A beta-rich protein surface poses an awkward problem for a binder, because greasy and charged patches sit side by side. The target here is a cupin type-2 domain-containing protein from Corynebacterium, possibly just one domain of it. At the chosen site, strands present nonpolar V21, I33 and L43 close to positively charged R23, while the surrounding loops carry negative D17 and positive R47. A binder must cover the first kind of surface without burying the second kind unpaired. Every structure and every effect on binding described here was computed from modelled interfaces; nothing was measured, so whether any of these designs really binds is unknown.

Target sequence: MSFHDVIAAAPAPVDGDGPAVQRLQTADGVNLIAMRFRAGQSLPDHRAAHPILVQCMEGRVRFSVGDRTETLTPGRVAHLPSMVPHRVDADEDSVFLLSMLT

The binder is a 76-residue miniprotein. Its third strand runs along the target's V21, and its helices and loops cover the rest of the site.

Starting binder sequence: MKELEGKELTEKQAKKLVKIIKEAPGLQDIAEQYIENDLKAVILKIEDDKVRVKAFDNKKRTKSITLIIPKDELLN

Folding the sequences together gives this model.
């Protein structure tokens, strides 16, 4: 069993165009990655080799797939199949959790 | 090791960072646009058990992402 307080464990914010990124866990069946965004930072278009669940644990981010954009705030979860390009843009200072299903 | 803050990773350290990223598939997917065979990165801060490393777009060095790595995995 592993336990993560994601907001507390997320790294301190950084300057620049991209977020601070920290691996929380590499485990059988799931990899957990926490990110800290300042408002205005983004994670540009990329794709994951595995299906993902993404959650905004604190703050507000826009999650975009092609022309569709969904706002993520606490309490919302997005699922994305493998190999589908996506990007994240933070509207506020935010903590973002990526769960990669392996 | 405060004297390493602000300095680029050595070649050996850069190879370790690439390995750490490749062994964490979620991290690999996020960071791969900044990391090819020839990673460029700078140590921003060394803490008791962690190091903050800024990785750059190799061609432009204007895009960056910051990775928080266990100190012993990267610097030892």
């Amino acid at each position: 069993m592993s336990f993560h307080d994601v907001i507390a464990a997320a790294p301190a914010p950084v300057d620049g165009d991209g977020p601070a990124v920290q691996r929380l866990q590499t485990a059988d069946g799931v990899n957990l990655i926490a990110m800290r965004f300042r408002a205005g930072q983004s994670l540009p278009d990329h794709r994951a080799a595995h299906p993902i669940l993404v959650q905004c644990m604190e703050g507000r981010v826009r999650f975009s797939v092609g022309d569709r954009t969904e706002t993520l705030t606490p309490g919302r979860v997005a699922h994305l199949p493998s190999m589908v390009p996506h990007r994240v843009d933070a509207d506020e200072d935010s903590v973002f959790l990526l769960s990669m299903l392996t | 090791m405060k004297e390493l803050e602000g300095k680029e990773l050595t070649e050996k350290q850069a190879k370790k960072l690439v390995k750490i990223i490749k062994e964490a598939p979620g991290l690999q997917d996020i960071a791969e646009q900044y990391i090819e065979n020839d990673l460029k990165a700078v140590i921003l801060k060394i803490e008791d058990d962690k190091v903050r490393v800024k990785a750059f777009d190799n061609k432009k060095r204007t895009k960056s992402i910051t990775l928080i790595i266990p100190k012993d995995e990267l610097l030892n």

The first variant carried K63E. K63 sits in a binder loop, where it only grazed the target's D17 and P44. As a result of K63E, predicted affinity decreased, and the starting design remained the current lead. The model gave no reliable placement for E63, so there were no new contacts to read. A likely reason is charge: glutamate puts a negative group near D17, which is negative too.

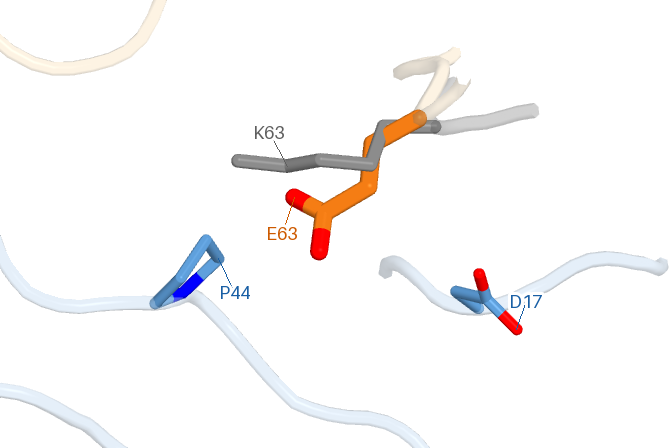
K63E on the binder, with the old side chain in gray, the new one in orange, and target residues D17 and P44 in blue. Only one of the repeated predictions is pictured each time, with dashes for its possible hydrogen bonds; the text goes by what most predictions agree on, which may be fewer bonds.

The next variant combined S64N, T66I and I68Y. In the lead, the backbone of S64 hydrogen-bonded to D17. On strand 3, T66 packed against V14 and paired backbone to backbone with P19 and V21, while I68 covered P11 and Q22 and also paired with V21. Probably, the three mutations left the binder binding the target less tightly, so none was kept. The modelled interface was too uncertain to show what replaced those contacts, or which mutation mattered most.

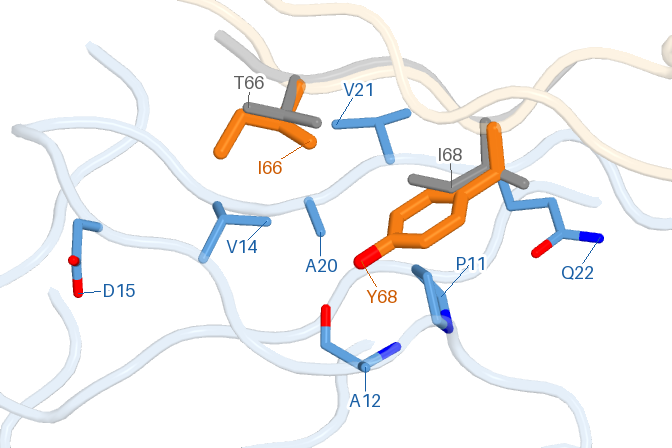
I68Y and T66I laid onto the earlier design's pose, near target residues V14, V21 and Q22.

A24Y, G26Y and I30H were examined together next. A24, at the end of helix 1, packed on R23; G26, in the following loop, lay at the fringe of N31, I33 and M100; and I30, on helix 2, filled a nonpolar patch formed by I33, M35 and L43. Predicted binding was diminished, and the lead stayed as it was. No dependable new pose emerged. Histidine is more polar than isoleucine and so probably suits that patch less well, but the two bulky tyrosines may have contributed as much.

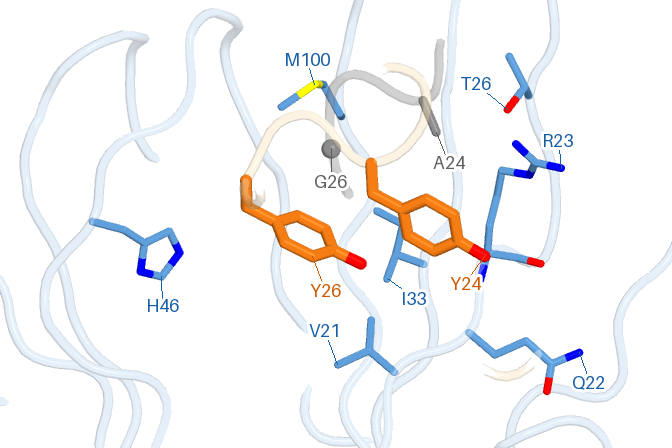
G26Y and A24Y laid onto the earlier design's pose, near target residues R23, I33 and M100.

I68V then tested the strand 3 position alone, where I68 packed on P11 and Q22. When it was introduced into the current lead, predicted binding was left essentially unchanged, and I68 was retained. V68 kept the same packing and the same backbone pairing with V21, although T66 lost its backbone bond with P19. Valine is slightly smaller than isoleucine but just as nonpolar, which probably explains why the swap was tolerated.

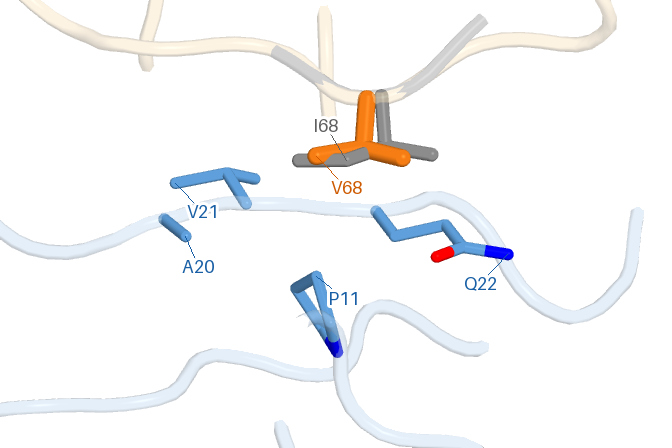
I68V beside target residues P11, V21 and Q22.

Another variant joined A14V, K63D and I68E. A14, on helix 1, had no steady contact with the target; K63 skimmed D17 and P44; I68 made the packing and pairing already described. Carrying these mutations, the complex appeared less stable than the current lead in the predictions, and all three were dropped. The new contacts could not be placed with confidence. Both acidic residues are plausible culprits, and the combination does not separate them.

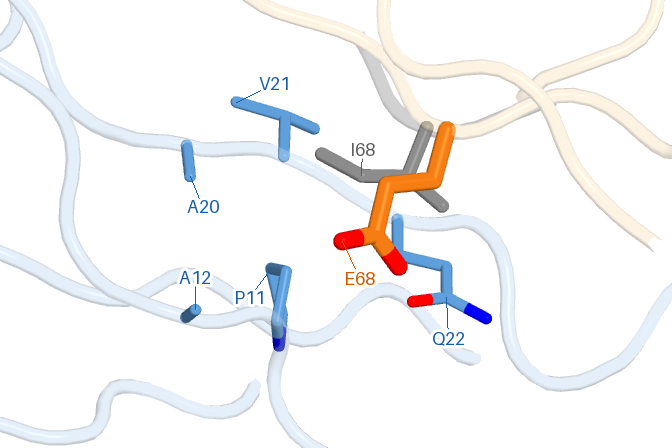
I68E laid onto the earlier design's pose, near target residues P11, V21 and Q22.

T66I came next, this time by itself. T66 packed on V14 and held backbone hydrogen bonds with P19 and V21. As a result of T66I, predicted affinity decreased, and threonine stayed in the lead. The model was unsure how I66 would sit. Isoleucine is bulkier than threonine, so the space beside V14 may be limited.

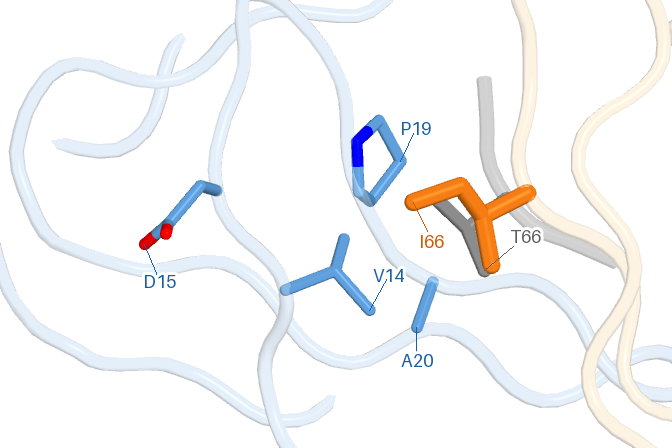
T66I beside target residues V14, P19 and A20.

The following variant held K54N, K63Q and S64V. K54, on strand 2, came only marginally close to D15, K63 did much the same with D17 and P44, and the backbone of S64 bonded to D17. Probably, these mutations left the binder binding the target less tightly, and the lead did not change. With no trustworthy pose for the new residues, the contacts do not explain the loss. K54N and K63Q did each remove a positive charge near an aspartate.

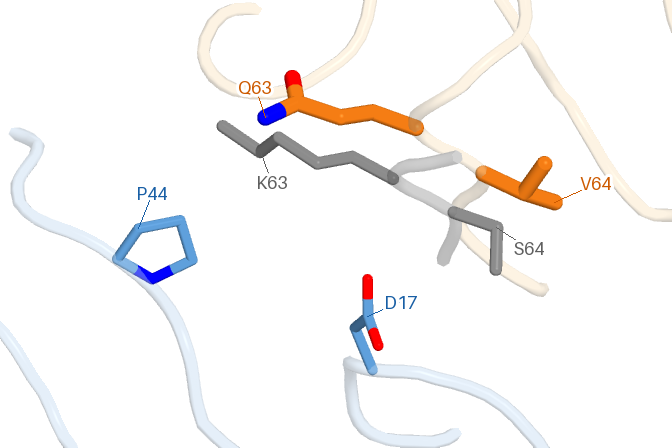
S64V and K63Q near target residues D17 and P44.

Here P25L was examined. P25 lies in the loop between helices 1 and 2, where it made only slight contact with N31, H50 and M100. Predicted binding was enhanced, and P25L was carried forward into a new lead. L25 packed on V21, R23 and I33 as the whole binder shifted. A24 gained a backbone bond to N31, L27 packed on H46, and Q28 paired with R47 through the backbone, while D29 gave up its contacts with A48 and A49. Leucine probably helps by offering a nonpolar side chain to V21 and I33.

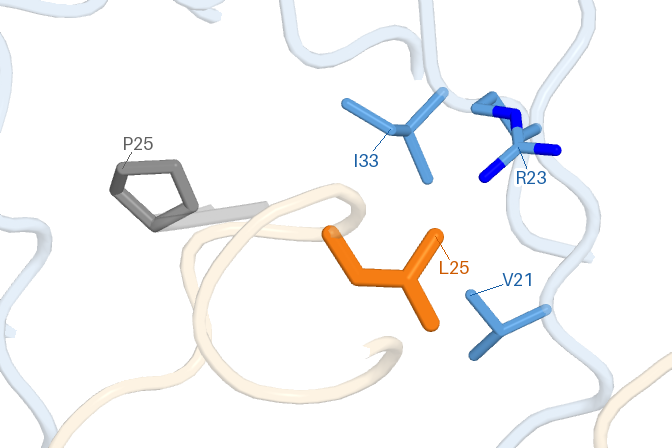
P25L with the old binder laid onto the new pose, near target residues V21, R23 and I33.

On this new lead, K63Y, I68H and E73R were combined. K63 still only brushed D17, I68 packed on P11 and Q22, and E73, on helix 3, formed a salt bridge, a pairing of opposite charges, with R23. When the three were introduced into the current lead, predicted binding was weakened, and none was adopted. Y63 actually gained packing on D17, G18 and P44 and a hydrogen bond to the backbone of S42, and H68 kept its neighbors. R73, however, set a positive charge close to R23, so repulsion there is a reasonable suspect.

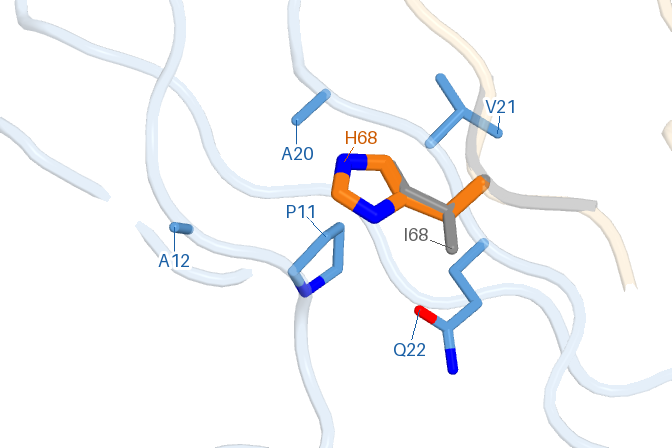
I68H beside target residues P11, V21 and Q22.

K50E, S64A and E73Q followed as a set. K50, on strand 2, lay just within reach of Q22; S64 now paired with G18 through the backbone; E73 held its salt bridge with R23. Carrying them, the complex appeared far less stable than the current lead in the predictions, and the lead stood. No clear pose was recovered. Glutamine has no charge with which to pair R23, which may account for part of the drop.

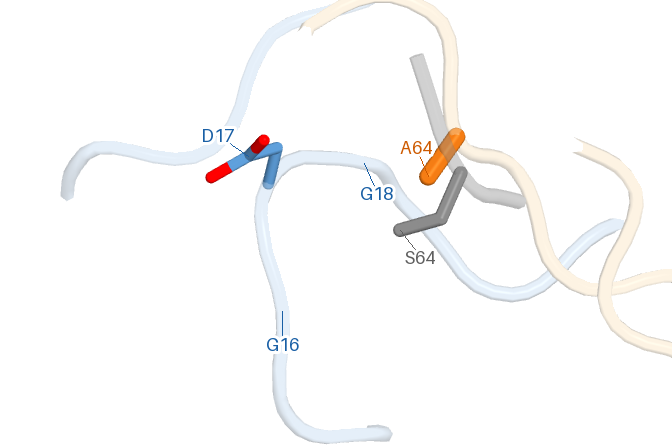
S64A near target residues G16, D17 and G18.

T66F returned to the strand 3 threonine, still packed on V14 and paired with P19 and V21. As a result of T66F, predicted affinity decreased, so T66 remained. F66 kept the packing on V14 and the pairing with V21, but the bond with P19 disappeared, as did the one between S64 and G18. Phenylalanine is much larger than threonine, and probably disturbs the neighboring backbone contacts.

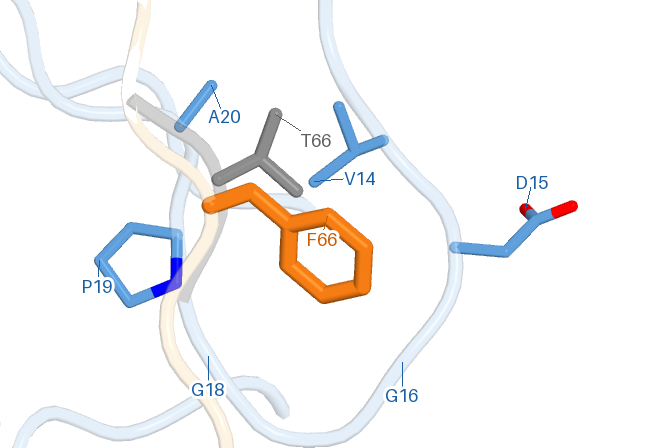
T66F beside target residues V14, G18 and P19.

Next came E23D, R61N and I68K together. E23, near the end of helix 1, touched N31 and M100 only lightly, R61 had no steady partner, and I68 packed on P11 and Q22. Probably, this set left the binder binding the target far less tightly, and it was discarded. The modelled pose was not firm enough to interpret. Lysine would bring a charge to a spot where isoleucine had met nonpolar P11, a likely though unproven cause.

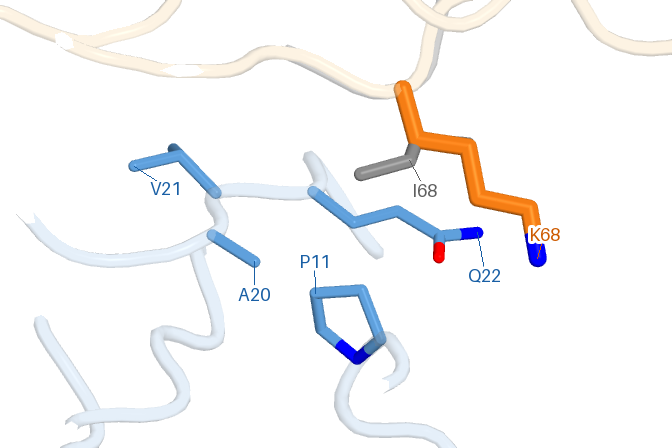
I68K near target residues P11, V21 and Q22.

G26R, R61K and T66I were examined together. G26 sat at the edge of R47, A48 and M100, R61 again touched nothing steadily, and T66 made its usual strand contacts. Predicted binding was greatly diminished, and the lead was unchanged. No settled interface appeared. T66I had weakened the earlier lead on its own, but G26R also adds a positive charge near R47, so the blame cannot be assigned.

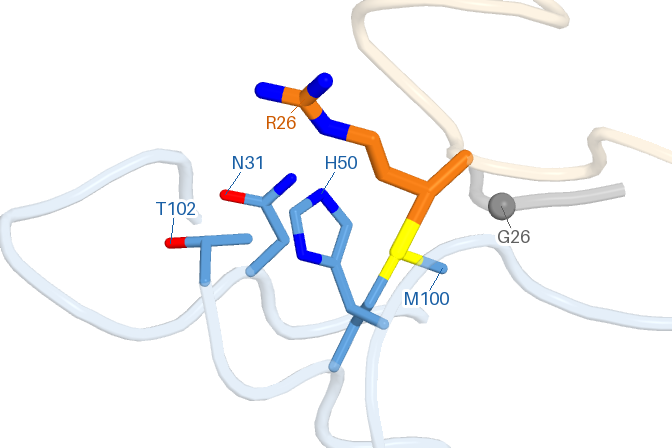
G26R near target residues N31, H50 and M100.

K12E, Q28I and K54R made up the following variant. K12, on helix 1, had no steady contact, Q28, on helix 2, paired with R47 through its backbone, and K54 hovered near D15. When they were introduced into the current lead, predicted binding was left essentially unchanged, and they were not kept. I28 held the backbone pairing and packed on A49 and M83, while R54 hydrogen-bonded to the backbone of D15. Why these extra contacts brought no predicted gain is not evident from the model.

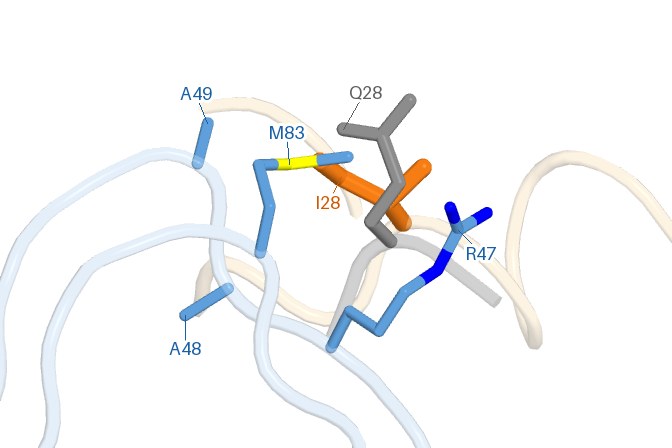
Q28I near target residues R47, A49 and M83.

I21M, A24G and Q28G were then tried at once. I21, on helix 1, made no steady contact; A24 packed on R23 and bonded to N31 through its backbone; Q28 paired with R47. Carrying all three, the complex appeared far more stable than the current lead in the predictions, and all three were carried forward. G24 kept the bond to N31, though G28 lost its pairing. D29 now hydrogen-bonded to the backbone of R47, I30 packed on P44, and K63 packed on D17. The two glycines may let the region around the loop adjust, but no variant separated the three mutations.

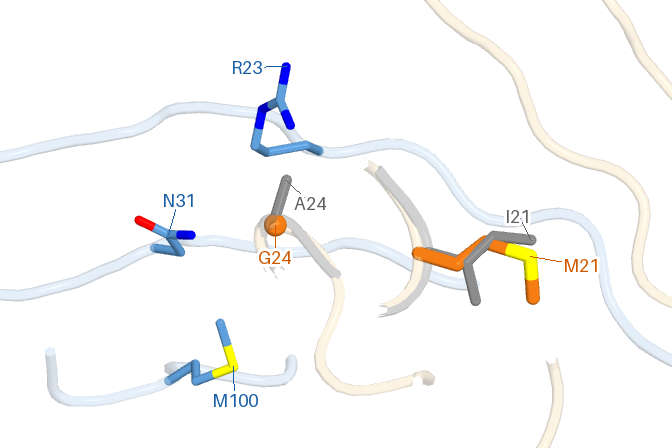
A24G and I21M near target residues R23, N31 and M100.

K63V was made on this lead, where K63 packed on D17 and S42 and hydrogen-bonded to S42. As a result of K63V, predicted affinity held, and lysine was retained. V63 packed on D17 and P44, S64 regained its backbone bond with G18, and I30 let go of P44. Valine cannot form the side-chain hydrogen bond, but its nonpolar packing may have made up for that.

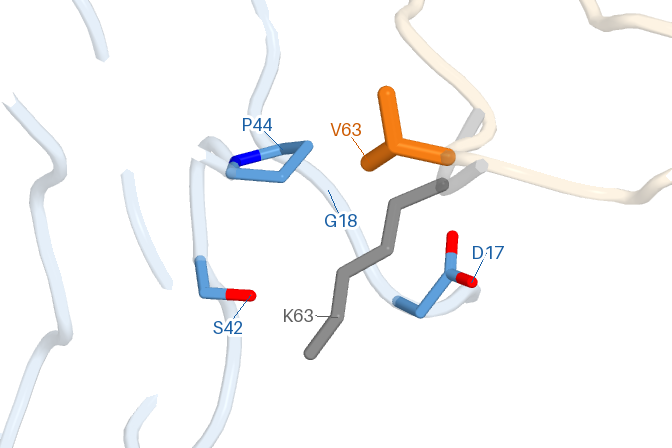
K63V near target residues D17, S42 and P44.

D29E addressed helix 2, where D29 packed on H46 and R47, formed a salt bridge with R47 and hydrogen-bonded to its backbone. Probably, D29E left the binder binding the target just as tightly, and D29 stayed. E29 reproduced every one of those contacts, as might be expected from a side chain of the same charge and only slightly greater length.

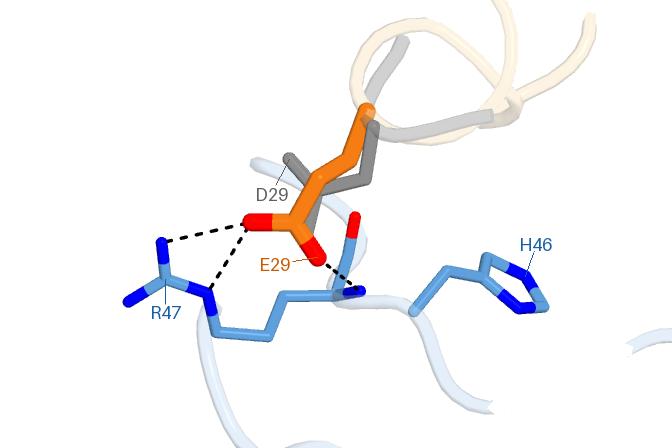
D29E beside target residues H46 and R47.

The overall best design is therefore the starting binder with P25L, I21M, A24G and Q28G, predicted to bind far better than the start.

Final binder sequence: MKELEGKELTEKQAKKLVKIMKEGLGLGDIAEQYIENDLKAVILKIEDDKVRVKAFDNKKRTKSITLIIPKDELLN

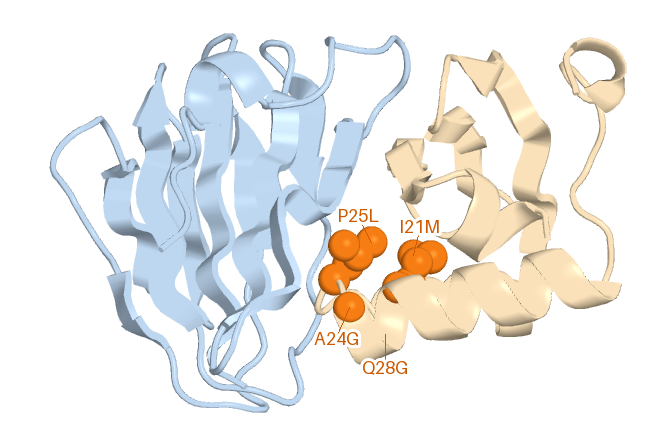
The whole final complex, with the target in pale blue, the binder in pale orange, and the side chains that differ from the start as orange spheres.

For this target, the predictions favor a nonpolar side chain at position 25, where leucine reached V21, R23 and I33; P25L is the clearest single gain. Position 68 calls for a compact nonpolar residue against P11 and Q22. Isoleucine and valine served equally well, while tyrosine, histidine, glutamate and lysine appeared only in weaker combinations. Position 66 favors threonine, since isoleucine and phenylalanine each lowered predicted binding alone.

Charge should answer charge. An acid at 29 suits R47, with aspartate and glutamate equivalent, and E73 pairs with R23, although its replacements were tested only alongside other changes. Near D17, position 63 accepted lysine or valine, but glutamate weakened predicted binding and is best avoided. Glycine at 24 and 28, with methionine at 21, is favored as a set, its individual shares unknown. More tentatively, G26, I30 and S64 are worth leaving alone: every variant that changed them fared worse, but always with other mutations present.